# Side-chain swaps in a nanobody against a YCII-related protein

The target was a YCII-related domain-containing protein from Cyanobacteriota, possibly a single domain of it. Its site comprised a helical stretch, a neighbouring strand and nearby loops.

Target sequence: MPWFIKRETLRCSGAKMRQTIAEHHDWVHRLRAEGVSISSGYLVDGQGTPGGGGLLLLQASDYRSAEALILQDPMVRSGQVDWQLHQWVAAVGQLNAT

Starting nanobody sequence: QVQLQESGGGLVQAGGSLRLSCAASGSVSRIRLSTWYRQAPGKQREWVATMTNSGATEYASSVEGRFTLSRDNAKNTVYLQMNSLKPEDTAVYYCNLRIGNRDYWGQGTQVTVSS

Folding the sequences together gives this model.
Amino acid sequence: MPWFIKRETLRCSGAKMRQTIAEHHDWVHRLRAEGVSISSGYLVDGQGTPGGGGLLLLQASDYRSAEALILQDPMVRSGQVDWQLHQWVAAVGQLNAT
Amino acid sequence: QVQLQESGGGLVQAGGSLRLSCAASGSVSRIRLSTWYRQAPGKQREWVATMTNSGATEYASSVEGRFTLSRDNAKNTVYLQMNSLKPEDTAVYYCNLRIGNRDYWGQGTQVTVSS
Repeated sequence: MPWFIKRETLRCSGAKMRQTIAEHHDWVHRLRAEGVSISSGYLVDGQGTPGGGGLLLLQASDYRSAEALILQDPMVRSGQVDWQLHQWVAAVGQLNAT
Repeated sequence: QVQLQESGGGLVQAGGSLRLSCAASGSVSRIRLSTWYRQAPGKQREWVATMTNSGATEYASSVEGRFTLSRDNAKNTVYLQMNSLKPEDTAVYYCNLRIGNRDYWGQGTQVTVSS
């Protein structure tokens, strides 16, 4: 099953997003409980400083199916993020679902 | 560069209808997703409705059955038909279009529903 990457950056201050981030984590937990291979995190620099934005890794049957899941994401529904969705196509190695 | 312009807002009595338009101009390629949001004074921005590239639609429960999305791809324009309007629908409505792999936002159009 293909892997997809959703990257996002906030359009507003992080203080305004605390509740939405909590809802996003709950949404990811619900999908994982349903058997979806999905993981959520954020990107830090070499000093561990946040600022690289959010990263969601997920499996879906195709791009449209991945997009349909992403449209349910509370972060996306908030209207407060710029986001991009790409399929990750392995050239070498593989991602393991957990 | 893409710019969006929302139009069609205004003052309407409860039970009335409005049709919002969102027109994209500039270097417009295919619109992949069309989303409307709204924000009332002092409240957080609220998702209203989304239409995918295939034409599939989804609506917030507060508007389902009353609002309808449509589009005219030749004009790069998306419409939100709002029927049976209620005072709680009063807000600034924002259009978001996903063109390519980037989001574009309009400046908003005011909708005011009086009782």

Residues are numbered sequentially along each chain, not by an antibody scheme. Every structure and outcome here was computed, and none was measured.

## R98L

The binder's R98, in CDR3, lay against target W83 and hydrogen-bonded to its backbone. With leucine there, the variant underperformed the starting design in silico. It could not be placed reliably on the target. Leucine's side chain cannot donate a hydrogen bond, so the swap may have removed an anchor.

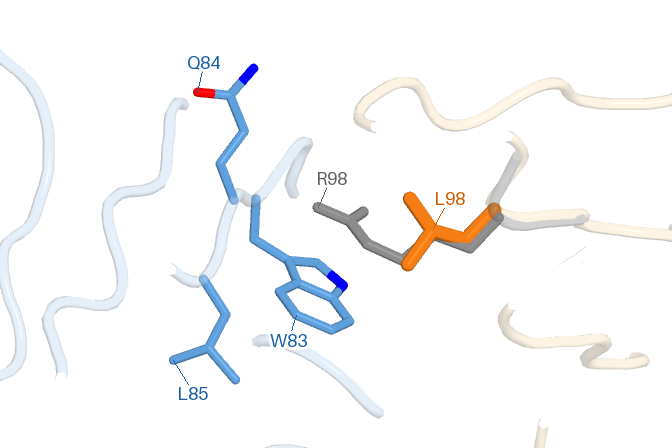
R98L laid onto the earlier design's pose, with the old side chain gray, the new one orange and target W83, Q84 and L85 blue. Only one of the repeated predictions is pictured each time, with dashes for its possible hydrogen bonds; only those that persist from model to model count as bonds in the text.

## N53S

In CDR2, the binder's N53 had no steady partner on the target. The serine variant was predicted to bind far more tightly and became the best design so far. S53 made no lasting contact either. Binder N101 traded its contact with target Q84 and its bond to the L85 backbone for a backbone hydrogen bond with Q84, while binder L33 left target E67. These changes did not explain so large a gain.

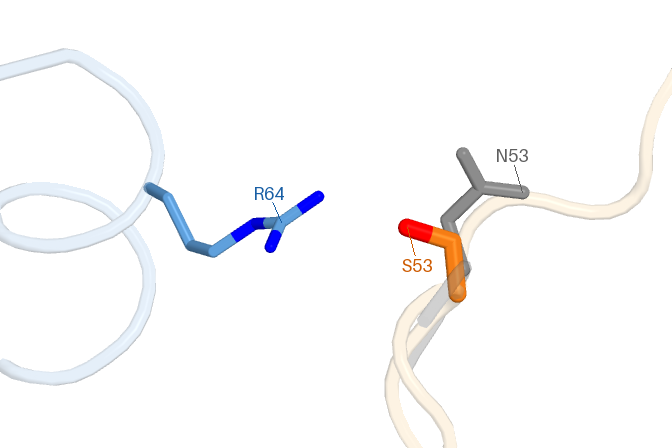
N53S, shown with target R64.

## D103G

The binder's D103, in CDR3, by now only grazed target W83. Swapping it for glycine was expected to help, and the change was carried forward. G103 had no stable contact, but binder R32, L33 and Y37 gained contacts with target Y63, E67 and S78, respectively. A more flexible loop may have let the binder settle. Removing a negative charge, which had sat near target D82 in the starting design, may also have contributed.

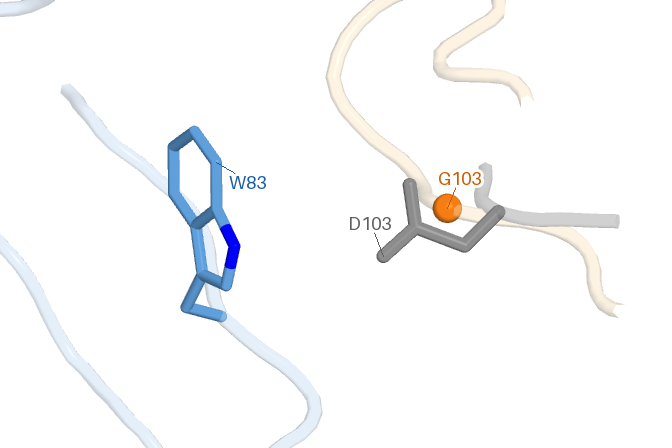
D103G, shown with target W83.

## E58M

The binder's E58, in CDR2, formed a salt bridge with target R77 and a hydrogen bond with Q72. Methionine performed about equally in silico and was not kept. M58 merely brushed target L71, while binder Y37 gained contact with R77, perhaps offsetting the lost polar bonds.

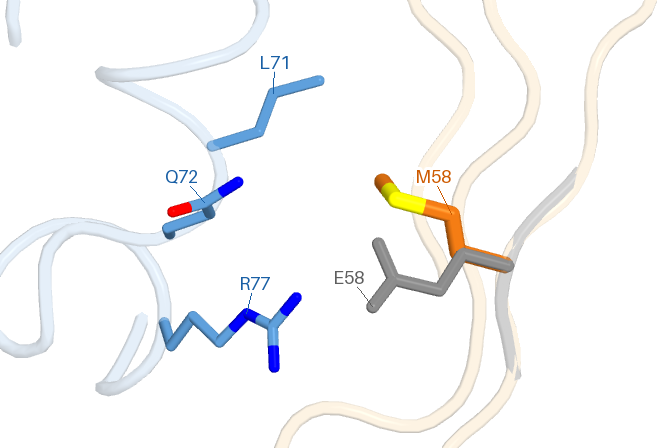
E58M, shown with target L71, Q72 and R77.

## L33I

In CDR1, the binder's L33 rested against target E67, L71 and W83. Isoleucine left predicted binding essentially unchanged, so leucine stayed. I33 reached E67 and L71 but not W83, and binder R32 lost touch with target Y63. Neither lost contact appeared essential.

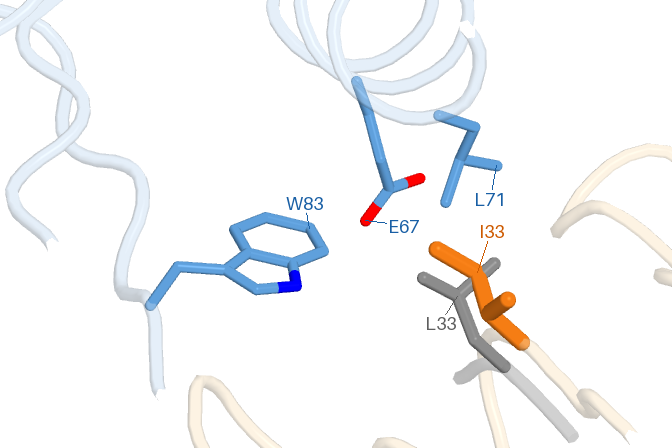
L33I, shown with target E67, L71 and W83.

## L33S

The same leucine, still touching target E67, L71 and W83, was swapped for small, polar serine. This variant outperformed the best design so far in silico and replaced it.

S33 touched only L71, but binder R32, Y37 and T50 gained contacts with target E67, R77 and L71, respectively. Y37 left target S78, and binder R45 moved away from target G79 and the like-charged R11. Since isoleucine had brought no gain, a smaller side chain may have been what let the surrounding residues fit better.

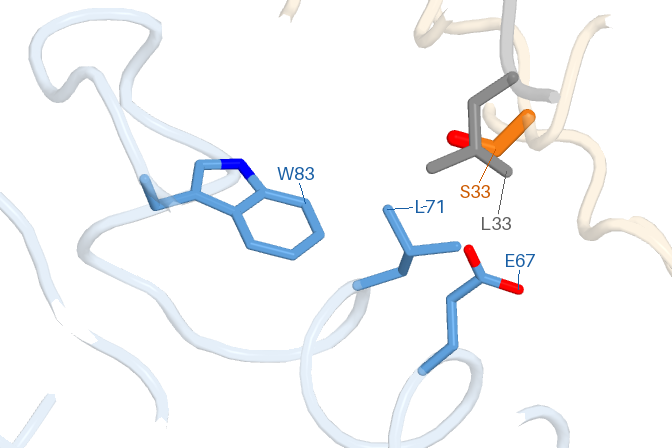
L33S, shown with target E67, L71 and W83.

## N101F

The binder's N101, in CDR3, touched target Q84 and hydrogen-bonded to H86 and the L85 backbone. Phenylalanine was expected to hurt and was dropped. F101 leaned on target Y63 and H86 and made a backbone-to-backbone bond with L85, but the hydrogen bond to H86 was gone. Binder S33 and T52 lost contacts on the target helix, and binder R45 again approached target R11. A compact amide probably suited this strand better than a bulky ring.

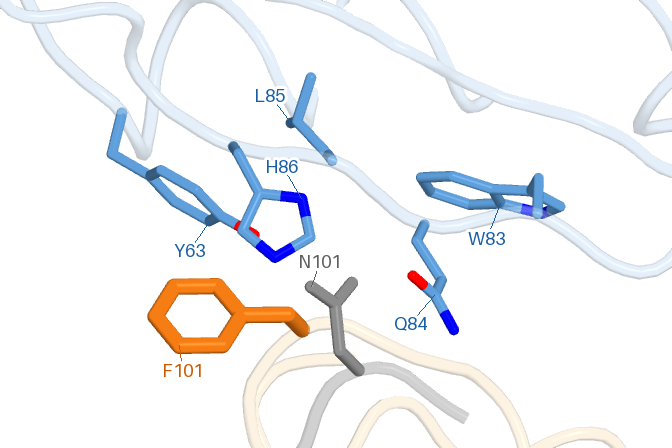
N101F, shown with target Y63, W83, Q84, L85 and H86.

## E58M alongside S33

With S33 in place, the binder's E58 held only its salt bridge to target R77. Methionine again made little predicted difference, and glutamate was retained. M58 now lay against target L71 and Q72, suggesting that packing could stand in for the charge pair.

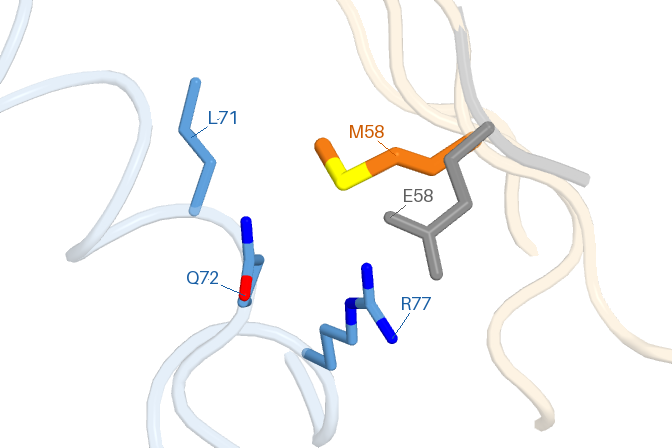
E58M, shown with target L71, Q72 and R77.

## A56L

The binder's A56, in CDR2, made no consistent contact. The leucine variant roughly matched the best design so far in silico and was set aside. L56 also found no partner, so its extra nonpolar surface probably went unused. Binder T52 lost contact with target A68.

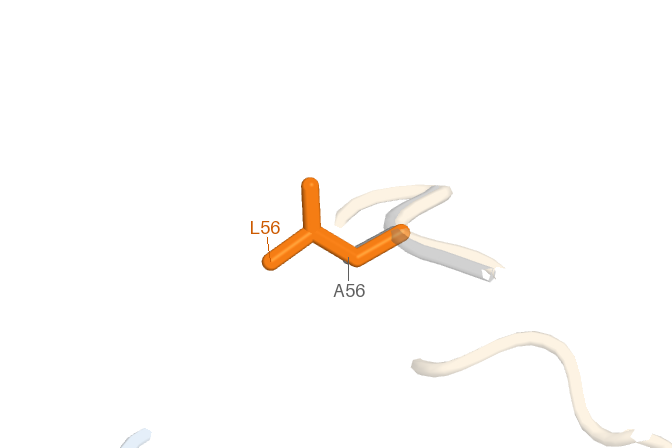
A56L, with no target residue near enough to draw.

## I31F

The binder's I31, in CDR1, had no steady hold on the target. Phenylalanine was expected neither to help nor to hurt and was not adopted. The ring found nothing to rest on, and binder T52 again parted from target A68 at no apparent cost.

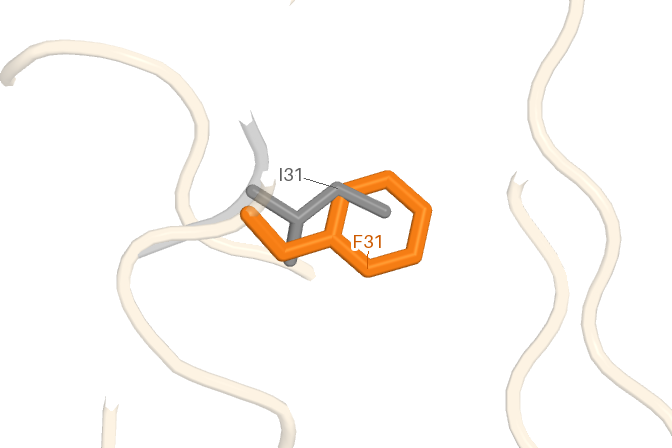
I31F, with no target residue near enough to draw.

## E58A

The binder's E58, salt-bridged to target R77, was cut back to alanine. The variant was predicted to bind far more weakly and was discarded. A58 touched target L71, and the pose shifted. Binder R32 lost its salt bridge with target E67, and binder S33 left L71, although binder Y37 and T52 formed new hydrogen bonds. Because methionine had been tolerated, lost charge alone was an unlikely cause. Alanine may have been too short to hold the binder's orientation.

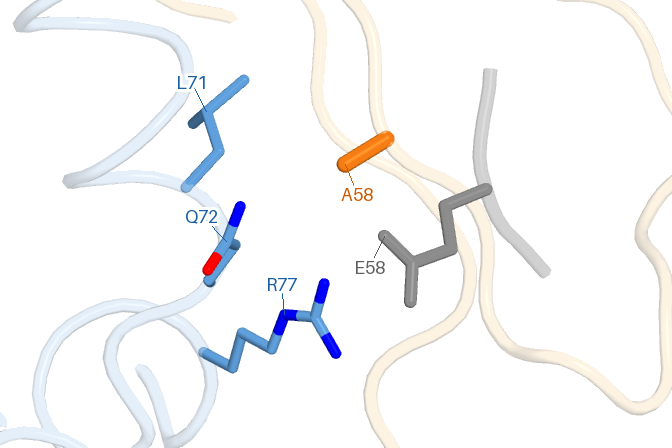
E58A, shown with target L71, Q72 and R77.

## R98V

Valine replaced the binder's R98, which still lay against target W83 and bonded to its backbone. This variant underperformed by a wide margin in silico, and arginine stayed. As with leucine, no dependable pose emerged. Short, nonpolar valine presumably supplied neither the reach nor the hydrogen bond.

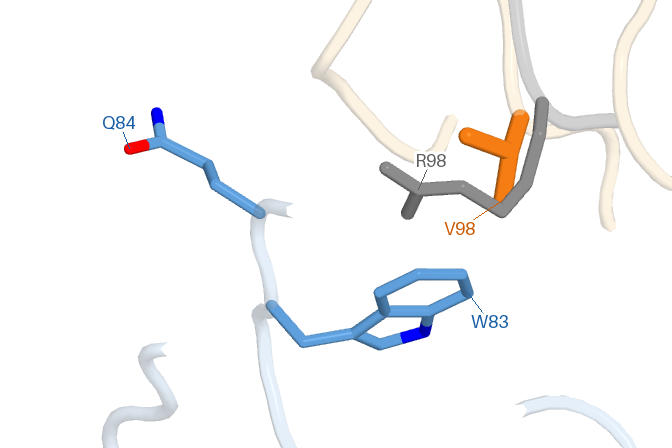
R98V laid onto the earlier design's pose, with target W83 and Q84.

## R98Q

The same arginine, with its two-part hold on target W83, was swapped for polar glutamine. The swap was expected to hurt greatly and was rejected. Q98 still touched W83 but made no bond to its backbone. The pose shifted, and binder N101 lost its hydrogen bonds to target L85 and H86. Arginine's long reach may therefore have kept CDR3 aligned with the strand.

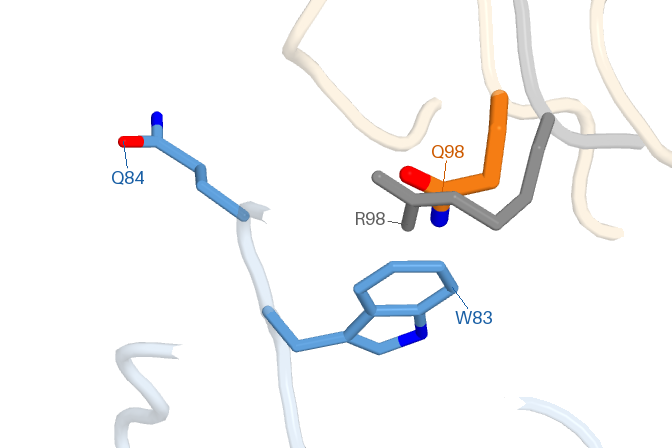
R98Q, shown with target W83 and Q84.

## E58N

Asparagine replaced the binder's E58, the salt-bridge partner of target R77. Predicted binding stayed about level, and glutamate remained. N58 only skimmed R77. Taken with methionine and alanine, this suggested that some bulk beyond a methyl group mattered more here than charge.

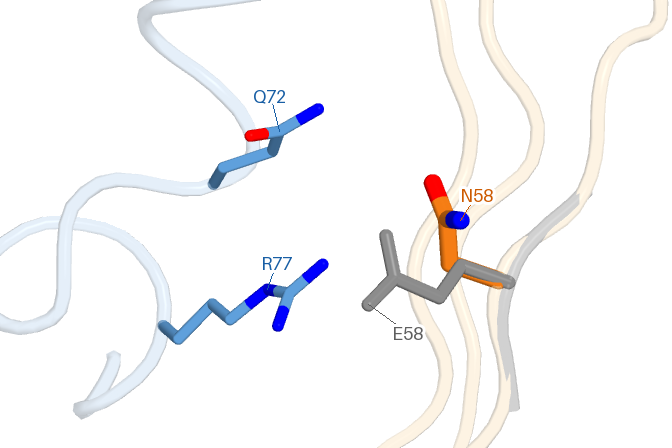
E58N, shown with target Q72 and R77.

## R98Y

The binder's R98, resting on target W83 and bonded to its backbone, was changed to tyrosine. Far weaker binding was predicted, so the swap was not kept. Y98 contacted target W83 and Q84 without the backbone bond, and binder R32 lost its packing against target E67. Aromatic bulk apparently could not replace arginine's hydrogen bond or charge.

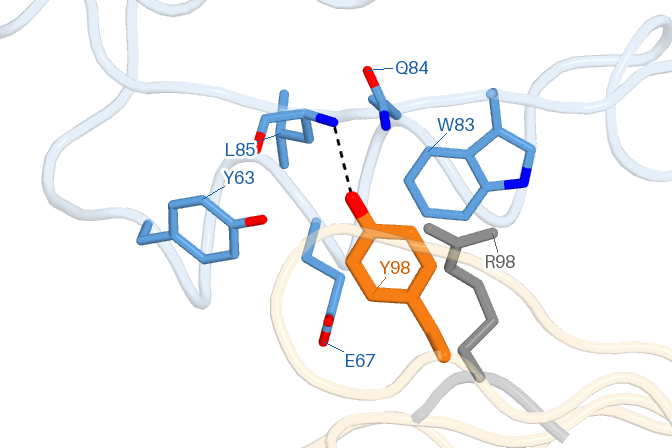
R98Y, shown with target Y63, E67, W83, Q84 and L85.

## I99A

The binder's I99, in CDR3, had no persistent target contact. Alanine was neutral in silico and was not carried forward. A99 likewise lacked a partner, and only the contact between binder T52 and target A68 was lost. This side chain probably contributed little to the interface.

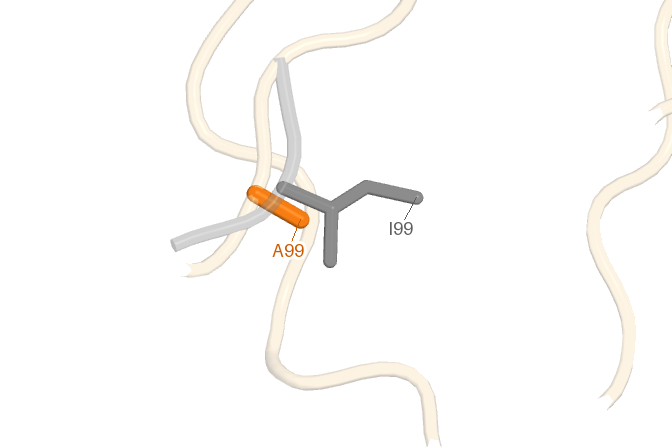
I99A, with no target residue near enough to draw.

## S53W

By this stage, the binder's S53 hydrogen-bonded to target E67. The tryptophan variant was predicted to bind about as tightly, and serine stayed. W53 lay against target R64 instead, perhaps trading one modest interaction for another. Its tolerance argued against small size alone explaining serine's earlier advantage over asparagine.

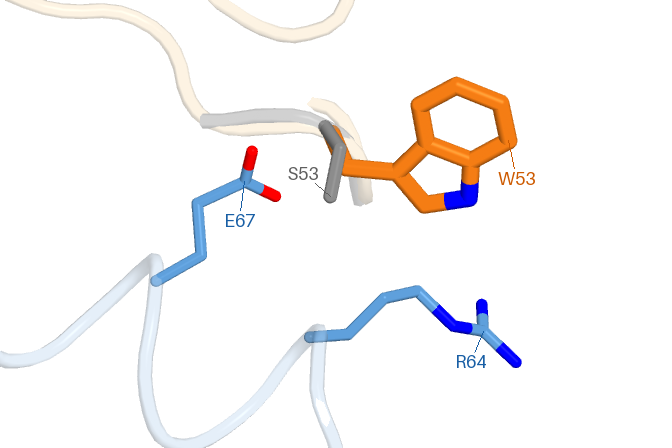
S53W, shown with target R64 and E67.

## N53S, D103G and L33S together

The best design overall carried N53S, D103G and L33S. It far outperformed the start in silico, and its interface was predicted with confidence.

Final sequence: QVQLQESGGGLVQAGGSLRLSCAASGSVSRIRSSTWYRQAPGKQREWVATMTSSGATEYASSVEGRFTLSRDNAKNTVYLQMNSLKPEDTAVYYCNLRIGNRGYWGQGTQVTVSS

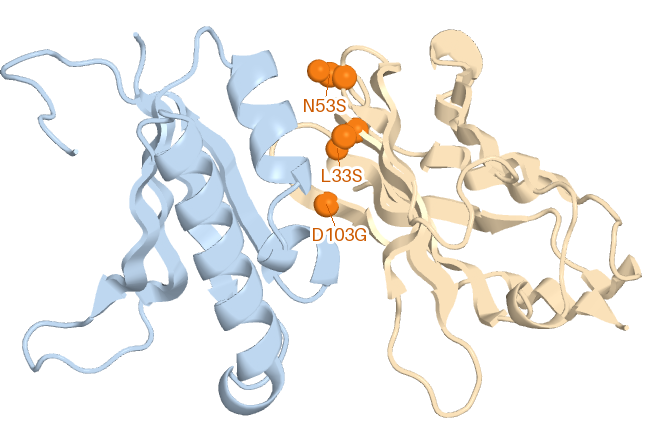
The whole final complex, with the target pale blue, the binder pale orange and the side chains that differ from the start as orange spheres.

## What this target wants from a binder

Along the target strand, the predictions favored arginine at binder position 98, lying against W83 and bonding to its backbone. They also favored asparagine over phenylalanine at 101, where it bonded to target L85 and H86.

On the helical side, binder R32 paired with target E67, while binder S33, T50 and T52 gathered around target L71. The framework residues Y37, W47 and W105 covered target V76, R77 and G79. Of these binder positions only 33 was varied, and there serine was favored over the larger nonpolar residues. Position 58 accepted glutamate, methionine or asparagine. The predictions also preferred serine to asparagine at 53, where tryptophan did about as well as serine, and glycine to aspartate at 103.

The swaps predicted to be worth avoiding were leucine, valine, glutamine or tyrosine at 98, alanine at 58 and phenylalanine at 101. Changing nonpolar bulk at 31, 56 or 99, none of which steadily touched the target, brought no predicted benefit.